The binder, a nanobody, covers a mixed surface of its target, ADP-ribosylation/crystallin J1: a helical face rich in aromatic side chains, and neighboring loops that carry both hydrophobic and acidic residues.

Target sequence: MILYRPVGTKELELIKQSEYTKYPARLPEQPIFYPVLNEKYATEIAVWNAKYNDDHKGYVTKFEIDDEYFQHFDIHTVGASYQQEIWVLAQAMEKMHQHMIGKIQVICEIYVNNSVSIF

Starting nanobody: QVKLEESGGGSVQTGGSLRLTCAASGRTSEIMATGWFRQAPGKEREFVSGIDKFGSNKGYADSVKGRFTISRDNAKNTVDLQMNSLKPEDTAIYYCAAAKSFASLYMESGYLYWGQGTQVTVSS

This is the structural model for those sequences.
């Protein structure tokens, strides 16, 4: 199963430090990791986050988990039909990483200026 | 169903302060993020501030950073927007909105539930 996660520069730096094998661990006050099922949705999130974040940069990452492990998650449709995500509890992140197939890939880099977004 | 009700709007002079409150009722467990948007006459609605249900992720539009503070009270099911150093350009209808998604505070299309809005007027 292919999943996507929009990330900022700080999260991408931590992914790079893991040699693209892990997303950062969640803090107790951040109990949910919420990858999305659709690249279009991930890209929209990354564009909006880049518009409002401190460095006006965003990245779309892609990773794969085995289908048997994926079946344990509920799919949350949180708006339009393509706006689908799963919710991974912070304590389940290590298990999720053990079920990954291959490495995390950066598939899109987004740069937004204060006046106009150009791609 | 989720119902959102804004309060605390009104008129102030430039440099004044107001505190907006968004009270949520109904199926409030569905709410993963709460946001404030505003719309001035003849302008598009714009993001002002947002907060996730845990209070750990907060966002602000550049035009309000340092002047506005978002907070939540889980016991009361409320989200507040403290607005300080108000300017005439802050004059708008302010809407509370709620999302079922953790994914973005900023993306308006992610907000499915909307209040009726409260008027904020800042005079010279």
């Amino acid at each position: 199963m292919i999943l996507y996660r929009p990330v900022g520069t700080k999260e991408l730096e931590l992914i790079k430090q893991s040699e693209y094998t892990k997303y950062p661990a969640r803090l107790p006050e951040q109990p949910i990791f919420y990858p999305v099922l659709n690249e279009k949705y991930a890209t929209e999130i990354a564009v909006w986050n880049a518009k409002y974040n401190d460095d006006h940069k965003g990245y779309v990452t892609k990773f794969e988990i085995d289908d048997e492990y994926f079946q344990h998650f509920d799919i949350h449709t949180v708006g339009a039909s393509y706006q689908q995500e799963i919710w991974v509890l912070a304590q389940a992140m290590e298990k999720m990483h053990q079920h990954m197939i291959g490495k995390i890939q950066v598939i899109c880099e987004i740069y937004v200026n204060n006046s106009v977004s150009i791609f | 169903q989720v119902k959102l009700e804004e309060s605390g709007g009104g008129s102030v002079q430039t440099g004044g302060s107001l505190r907006l409150t968004c009270a949520a009722s109904g199926r409030t467990s569905e709410i993963m993020a709460t946001g404030w948007f505003r719309q001035a006459p003849g302008k598009e609605r714009e993001f002002v501030s947002g907060i996730d249900k845990f209070g750990s992720n907060k966002g602000y539009a550049d035009s309000v950073k340092g002047r506005f503070t978002i907070s939540r009270d889980n016991a009361k099911n409320t989200v507040d927007l403290q607005m300080n150093s108000l300017k005439p350009e802050d004059t708008a209808i302010y809407y509370c909105a709620a999302a079922k998604s953790f994914a973005s505070l900023y993306m308006e299309s992610g907000y499915l539930y909307w209040g009726q809005g409260t008027q904020v007027t800042v005079s010279s």

All structures and binding effects here are computed rather than measured. Numbering is sequential along each chain and follows no antibody scheme. Each round mutates the parent sequence, meaning the best binder so far, and is compared with it.

## Round 1: F54H and Y106D

Binder F54, in CDR2, rests against target P31 and I32, while Y106, in CDR3, lies against target W48, N49 and Y52. Status of F54H plus Y106D: predicted affinity greatly diminished versus the parent sequence.

The mutant cannot be placed reliably on the target, so its contacts are unknown. Making two aromatic contact residues more polar probably costs packing, but the blame can't be divided.

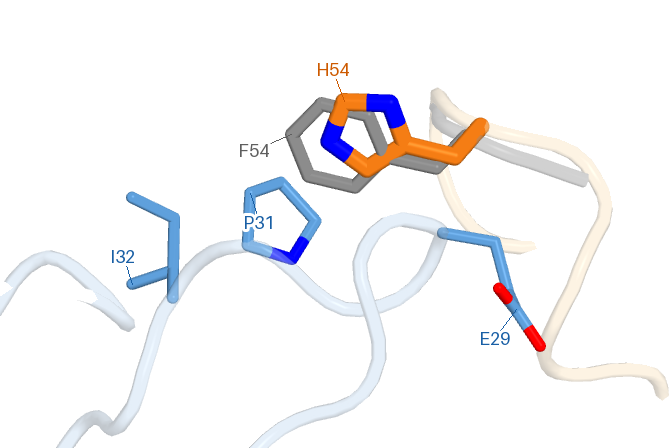
F54H, with the variant laid onto the earlier design's pose, showing the old side chain in gray, the new in orange and target E29, P31 and I32 in blue. Here and below, any dashes link polar atoms that lie close in one sampled model; only those that persist from model to model count as bonds in the text.

## Round 2: F54V

This time the ring against target P31 and I32 is the only thing changed. Per the model, binding after F54V moves sharply downward relative to the parent sequence.

Again no trustworthy bound structure emerges. Valine is hydrophobic but short and branched, which suggests that this spot needs phenylalanine's reach or flat face as well as its greasiness.

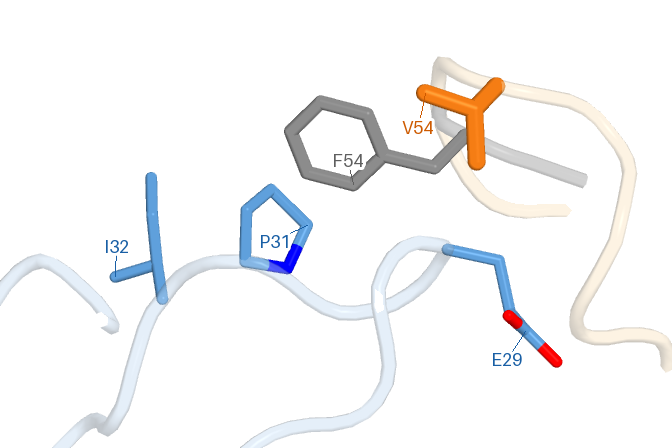
F54V beside target E29, P31 and I32.

## Round 3: S56R

S56, in CDR2, touches target E29 and hydrogen-bonds to its backbone. The binder is modified through S56R, and its predicted affinity falls.

Arginine lies along target E29 and Q30, but the backbone hydrogen bond is gone and no salt bridge replaces it. A small, well-placed hydroxyl seems more useful here than a long, positively charged side chain.

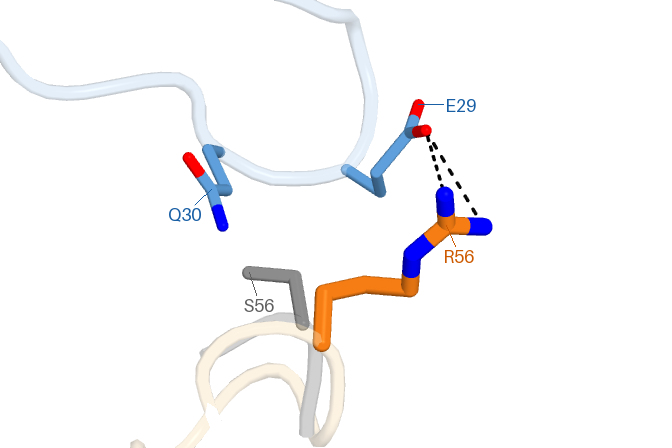
S56R with target E29 and Q30.

## Round 4: M32K

M32, in CDR1, leans on target W87. With M32K in place, predicted binding rises, and this mutant becomes the parent sequence.

Lysine keeps the W87 contact, while binder M107 loses touch with target Y41. Lysine can lay its hydrocarbon stem against a tryptophan, and its charge may suit the ring or the acidic surroundings, though the contacts alone don't explain the gain.

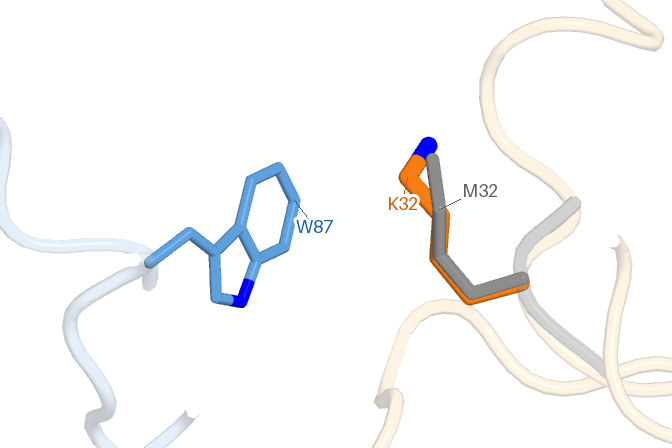
M32K next to target W87.

## Round 5: A99S

A99, in CDR3, has no lasting contact with the target. Honestly, the A99S mutant looks like an improvement in the prediction, and it is carried forward with M32K.

Serine makes no stable contact either, so the interface offers no direct explanation. An effect on the shape of CDR3 is possible, but that is a guess.

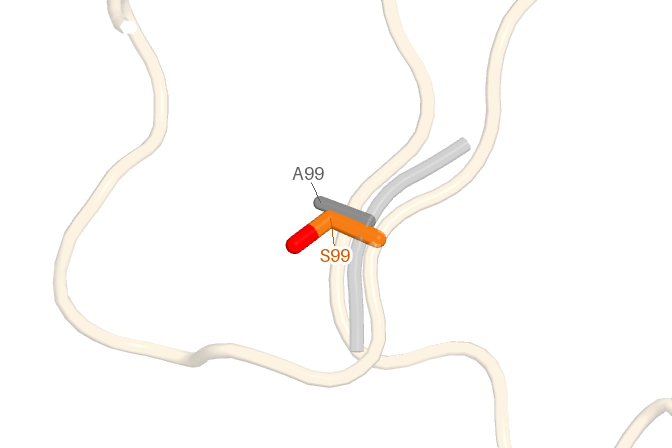
A99S, with no target residue near enough to draw.

## Round 6: S101H and S109T

In CDR3, S101 hydrogen-bonds to target Y41 and E85 and sits against V78, while S109 only grazes target Q83. S101H and S109T, applied together, yield a binder predicted to be much looser.

H101 touches target V78 and E85 but makes neither of serine's hydrogen bonds, and T109 remains marginal. Hydrogen bonds gained by binder F102 and S104 don't compensate. Position 101 is the likelier culprit, although neither mutation is tested alone.

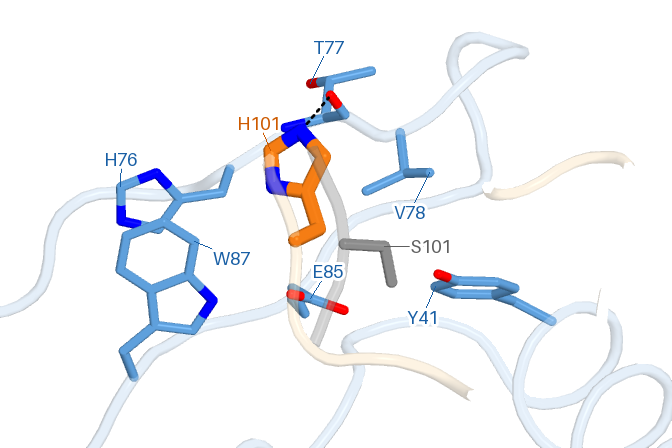
S101H among target residues including Y41, V78 and E85.

## Round 7: N57Q and Y106S

N57, in CDR2, just brushes target Y34, and Y106 covers target W48, N49 and Y52. Status of N57Q plus Y106S: computed affinity far below that of the parent sequence.

Q57 now hydrogen-bonds to target Y34, and S106 bonds to the backbone of target W48 while still touching Y52. The added polar contacts plausibly fail to repay the loss of a broad ring against the helix, though N57Q could carry its own cost.

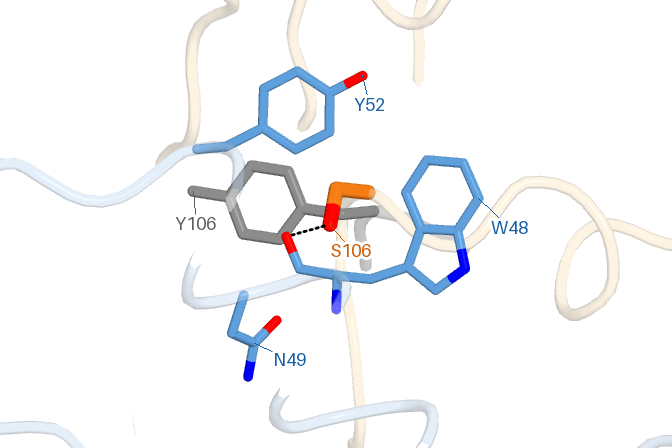
Y106S facing target W48, N49 and Y52.

## Round 8: G110L

G110, in CDR3, makes only glancing contact with target V78. Per the model, binding after G110L moves neither up nor down to speak of, so the parent sequence stays.

Leucine reaches target Y41, but binder L112 lets go of target G79, and binder A103 shifts from target Y34 to I45. The gains and losses may roughly cancel.

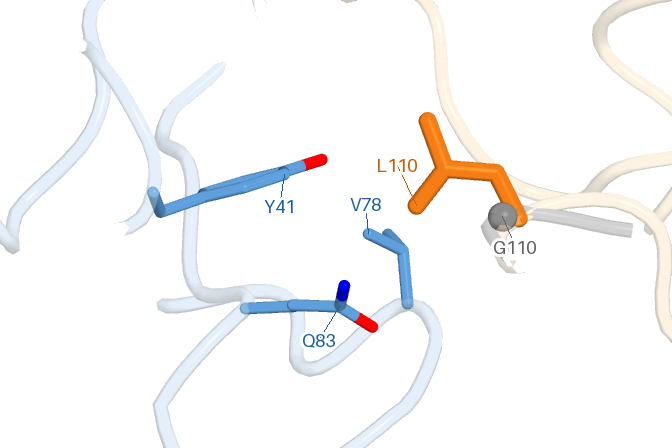
G110L near target Y41, V78 and Q83.

## Round 9: F102E

F102, in CDR3, nestles among target I32, Y34 and W87, with its backbone hydrogen-bonded to E85. The binder is modified through F102E, and its expected affinity falls steeply.

Glutamate retains only target Y34, to which it hydrogen-bonds. Binder F54 also loses target I32, and binder S101 loses its bond to target Y41. Putting a carboxylate into a hydrophobic site near another acid is probably expensive.

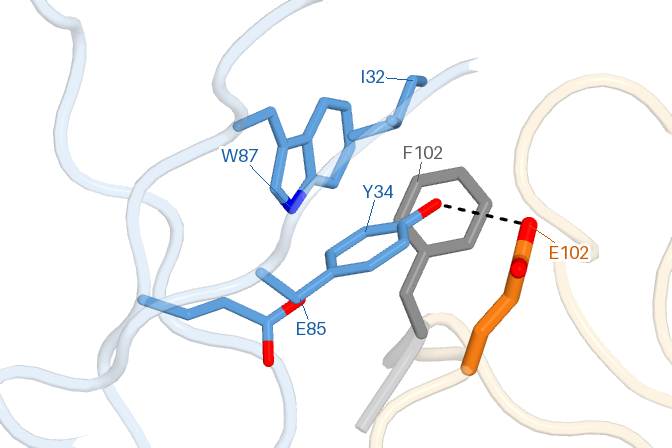
F102E with target I32, Y34, E85 and W87.

## Round 10: K32A and S104D

K32 lies against target W87, and S104, in CDR3, only skims target Y41 and I45 in the current parent sequence. With K32A and S104D in place, modelled binding falls a long way.

A32 no longer holds any contact, and D104 meets target I45, which binder M107 loses. Either uncovering the tryptophan or pressing a charge against isoleucine could hurt, and this round can't separate them.

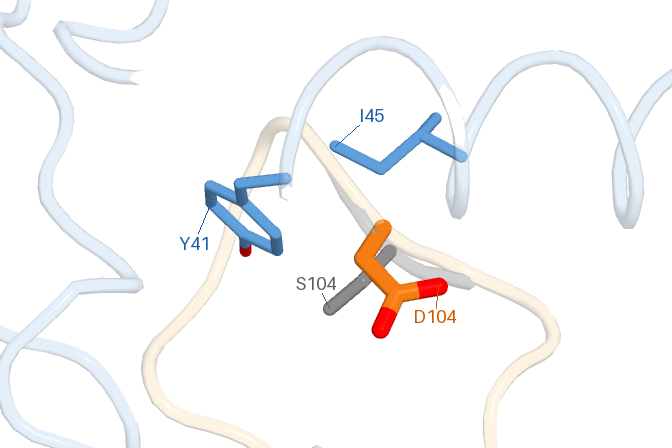
S104D beside target Y41 and I45.

## Round 11: S109D

S109 sits at the fringe of the interface, scarcely reaching target Q83. Honestly, the S109D mutant looks like a wash in the model, and it isn't kept.

Aspartate forms no persistent contact. Its charge can presumably stay in water, where it neither costs nor earns much.

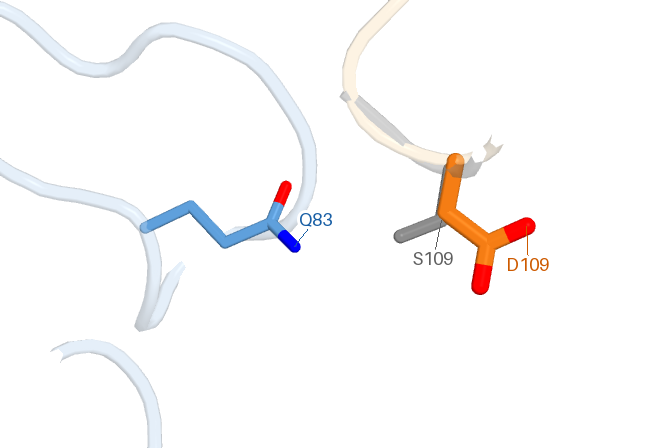
S109D near target Q83.

## Round 12: S104A and G110L

Both old residues make only faint contact, S104 with target Y41 and I45, and G110 with target V78. S104A and G110L, applied to this binder, yield a tighter predicted binder, and both join the parent sequence.

A104 settles against target Y41, and L110 against target V78 and Q83. Binder K65 gains a hydrogen bond to the backbone of target Y52, and the backbone of binder A103 gains one to target E85, although L112 leaves target G79.

G110L alone is neutral in round 8, so the benefit appears to need S104A, either by itself or in partnership. Alanine may suit the tyrosine's face better than serine does, leaving leucine to cover the adjacent loop.

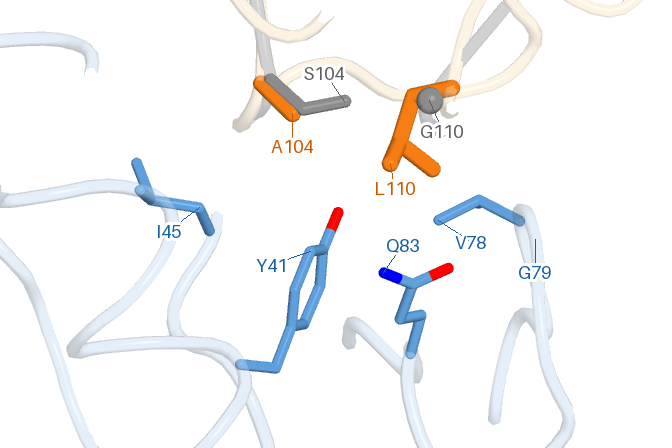
S104A and G110L with target Y41, I45, V78, G79 and Q83.

## Round 13: F102Y and A104P

F102 occupies the site formed by target I32, Y34 and W87, and A104 touches target Y41. Status of F102Y plus A104P: predicted affinity severely diminished.

Y102 keeps the same packing partners, while P104 moves to target I45. Between them, binder A103 loses both its contact with target Y34 and its backbone bond to E85. Proline's restricted backbone may distort the loop, but a penalty for burying tyrosine's hydroxyl can't be excluded.

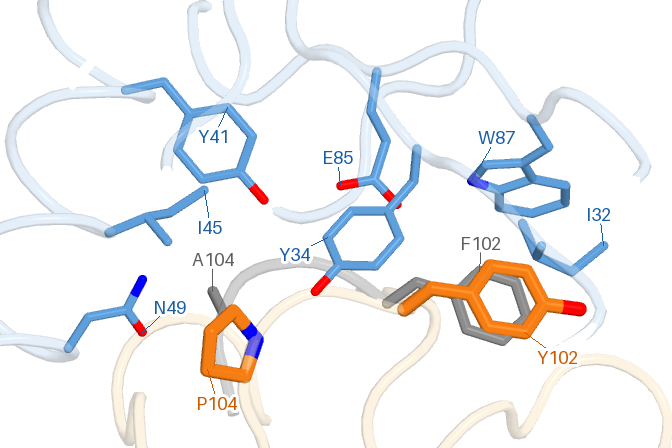
F102Y and A104P amid target residues including I32, Y34, Y41, I45, E85 and W87.

## Round 14: Y106F

This mutation removes the hydroxyl from the ring that covers target W48, N49 and Y52. Per the model, binding after Y106F stays about where it is, and the parent sequence keeps tyrosine.

Phenylalanine touches the same residues. That suggests the ring does the work here and the hydroxyl is dispensable.

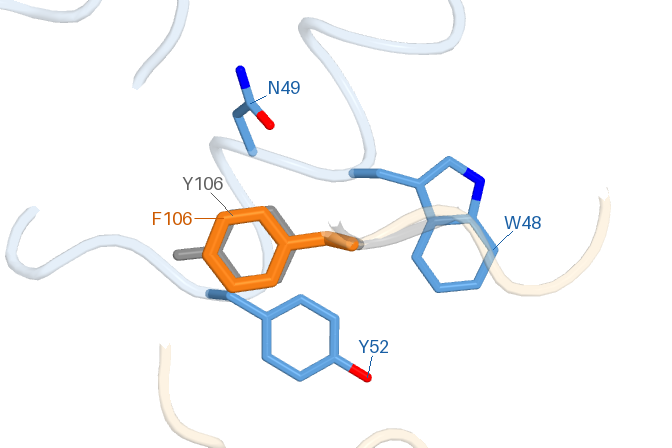
Y106F against target W48, N49 and Y52.

## Round 15: L110M

L110 rests on target V78 and Q83. The binder is modified through L110M, and its computed affinity holds about steady, so leucine stays.

Methionine keeps both partners and extends to target Y41, which binder A104 gives up. This looks like an even trade between two hydrophobic side chains of similar size.

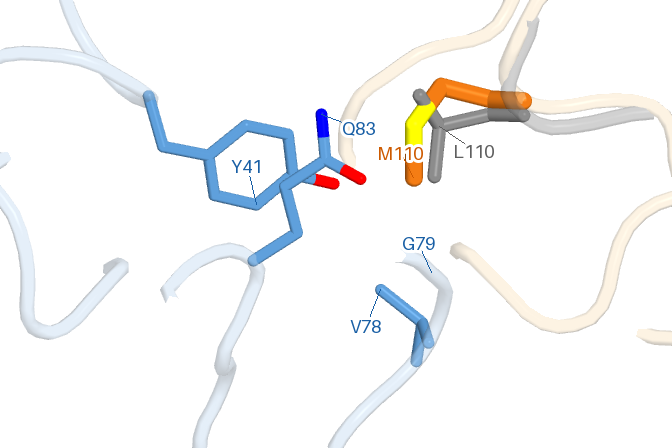
L110M with target Y41, V78, G79 and Q83.

## Round 16: F102R

F102 has its ring against target I32, Y34 and W87 and its backbone bonded to E85. With F102R in place, predicted binding drops sharply.

Arginine holds on to target Y34 alone and forms no salt bridge with E85. Since glutamate also fares badly here, the site seems to want a nonpolar ring rather than a charge of either sign.

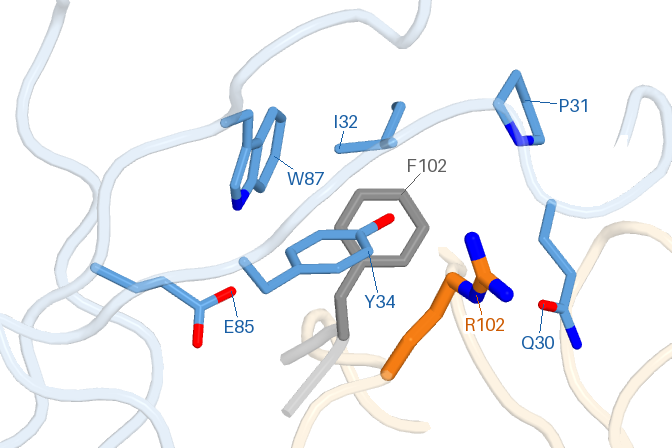
F102R among target residues including I32, Y34, E85 and W87.

## Round 17: F54W and S56G

F54 contacts target P31 and I32, and S56 hydrogen-bonds to the backbone of target E29. Honestly, the F54W plus S56G mutant looks like a step backward in predicted binding.

Tryptophan preserves the ring contacts, while glycine's backbone bonds to target Q30 in place of serine's link to E29. Farther away, binder A103 loses its bond to target E85. Extra bulk, a floppier loop or the missing hydroxyl could each be responsible.

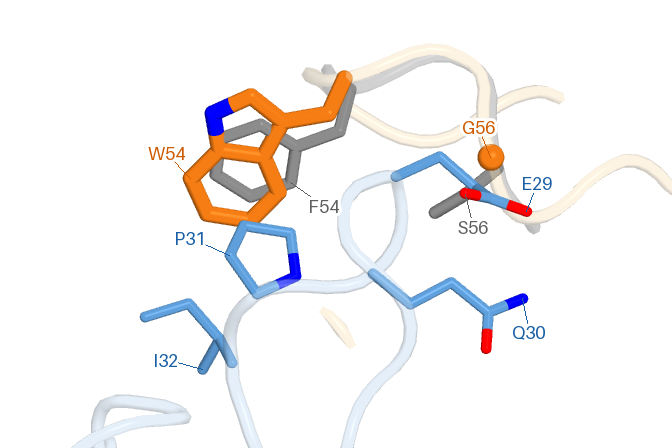
F54W and S56G along target E29, Q30, P31 and I32.

## Round 18: A103Y

A103, in CDR3, fits against target Y34 and E85, with a backbone hydrogen bond to the latter. A103Y, applied to this binder, is predicted to loosen its hold and is not kept.

Tyrosine adds contacts with target P6, V36 and I45, and hydrogen-bonds to R5 and the Y34 backbone. Meanwhile, binder F102 loses its bond to target E85, A104 loses target Y41, and L110 loses target V78. The large ring apparently wins its own contacts by unseating its neighbors.

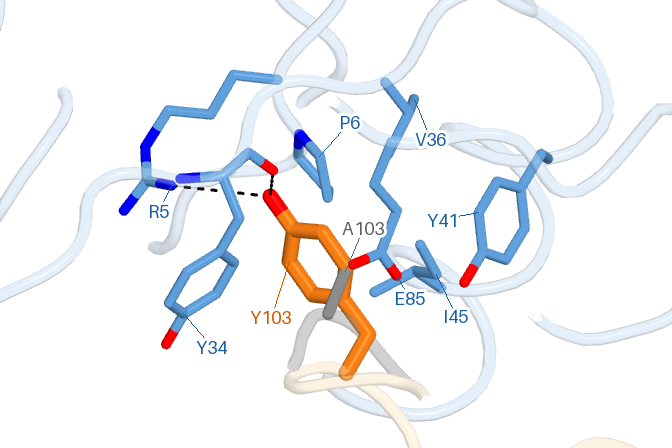
A103Y surrounded by target R5, P6, Y34, V36, Y41, I45 and E85.

## What this target wants

The best design overall carries M32K, A99S, S104A and G110L. It is predicted to bind far better than the starting nanobody, and its interface is modelled with confidence.

Final sequence: QVKLEESGGGSVQTGGSLRLTCAASGRTSEIKATGWFRQAPGKEREFVSGIDKFGSNKGYADSVKGRFTISRDNAKNTVDLQMNSLKPEDTAIYYCAASKSFAALYMESLYLYWGQGTQVTVSS

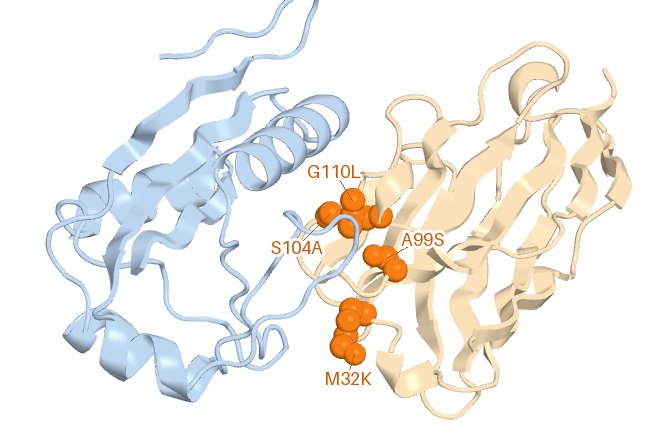
The whole final complex, with the target in pale blue, the binder in pale orange and the side chains that differ from the start as orange spheres.

The predictions favor aromatic anchors on the binder: F102 among target I32, Y34 and W87, F54 against target P31 and I32, and tyrosine or phenylalanine at 106 over target W48, N49 and Y52. Single mutations support the importance of 54 and 102, whereas the ring at 106 is removed only in double mutants.

Around those rings, they favor small residues. Binder S101 hydrogen-bonds to target Y41 and E85, S56 bonds to the backbone of target E29, and alanines at 103 and 104 appear to let CDR3 sit close. Lysine is favored at binder position 32, beside target W87, and serine at 99 for reasons the contacts don't reveal. With A104 present, leucine and methionine serve about equally at 110, against target V78 and Q83.

The predictions argue against a charge at binder position 102, valine at 54, arginine at 56 and a bulky ring at 103. Histidine at 101 and aspartate or proline at 104 are also suspect, though seen only in pairs. Above all, avoid adding contacts at the expense of the existing ring packing and the backbone hydrogen bonds to target E85.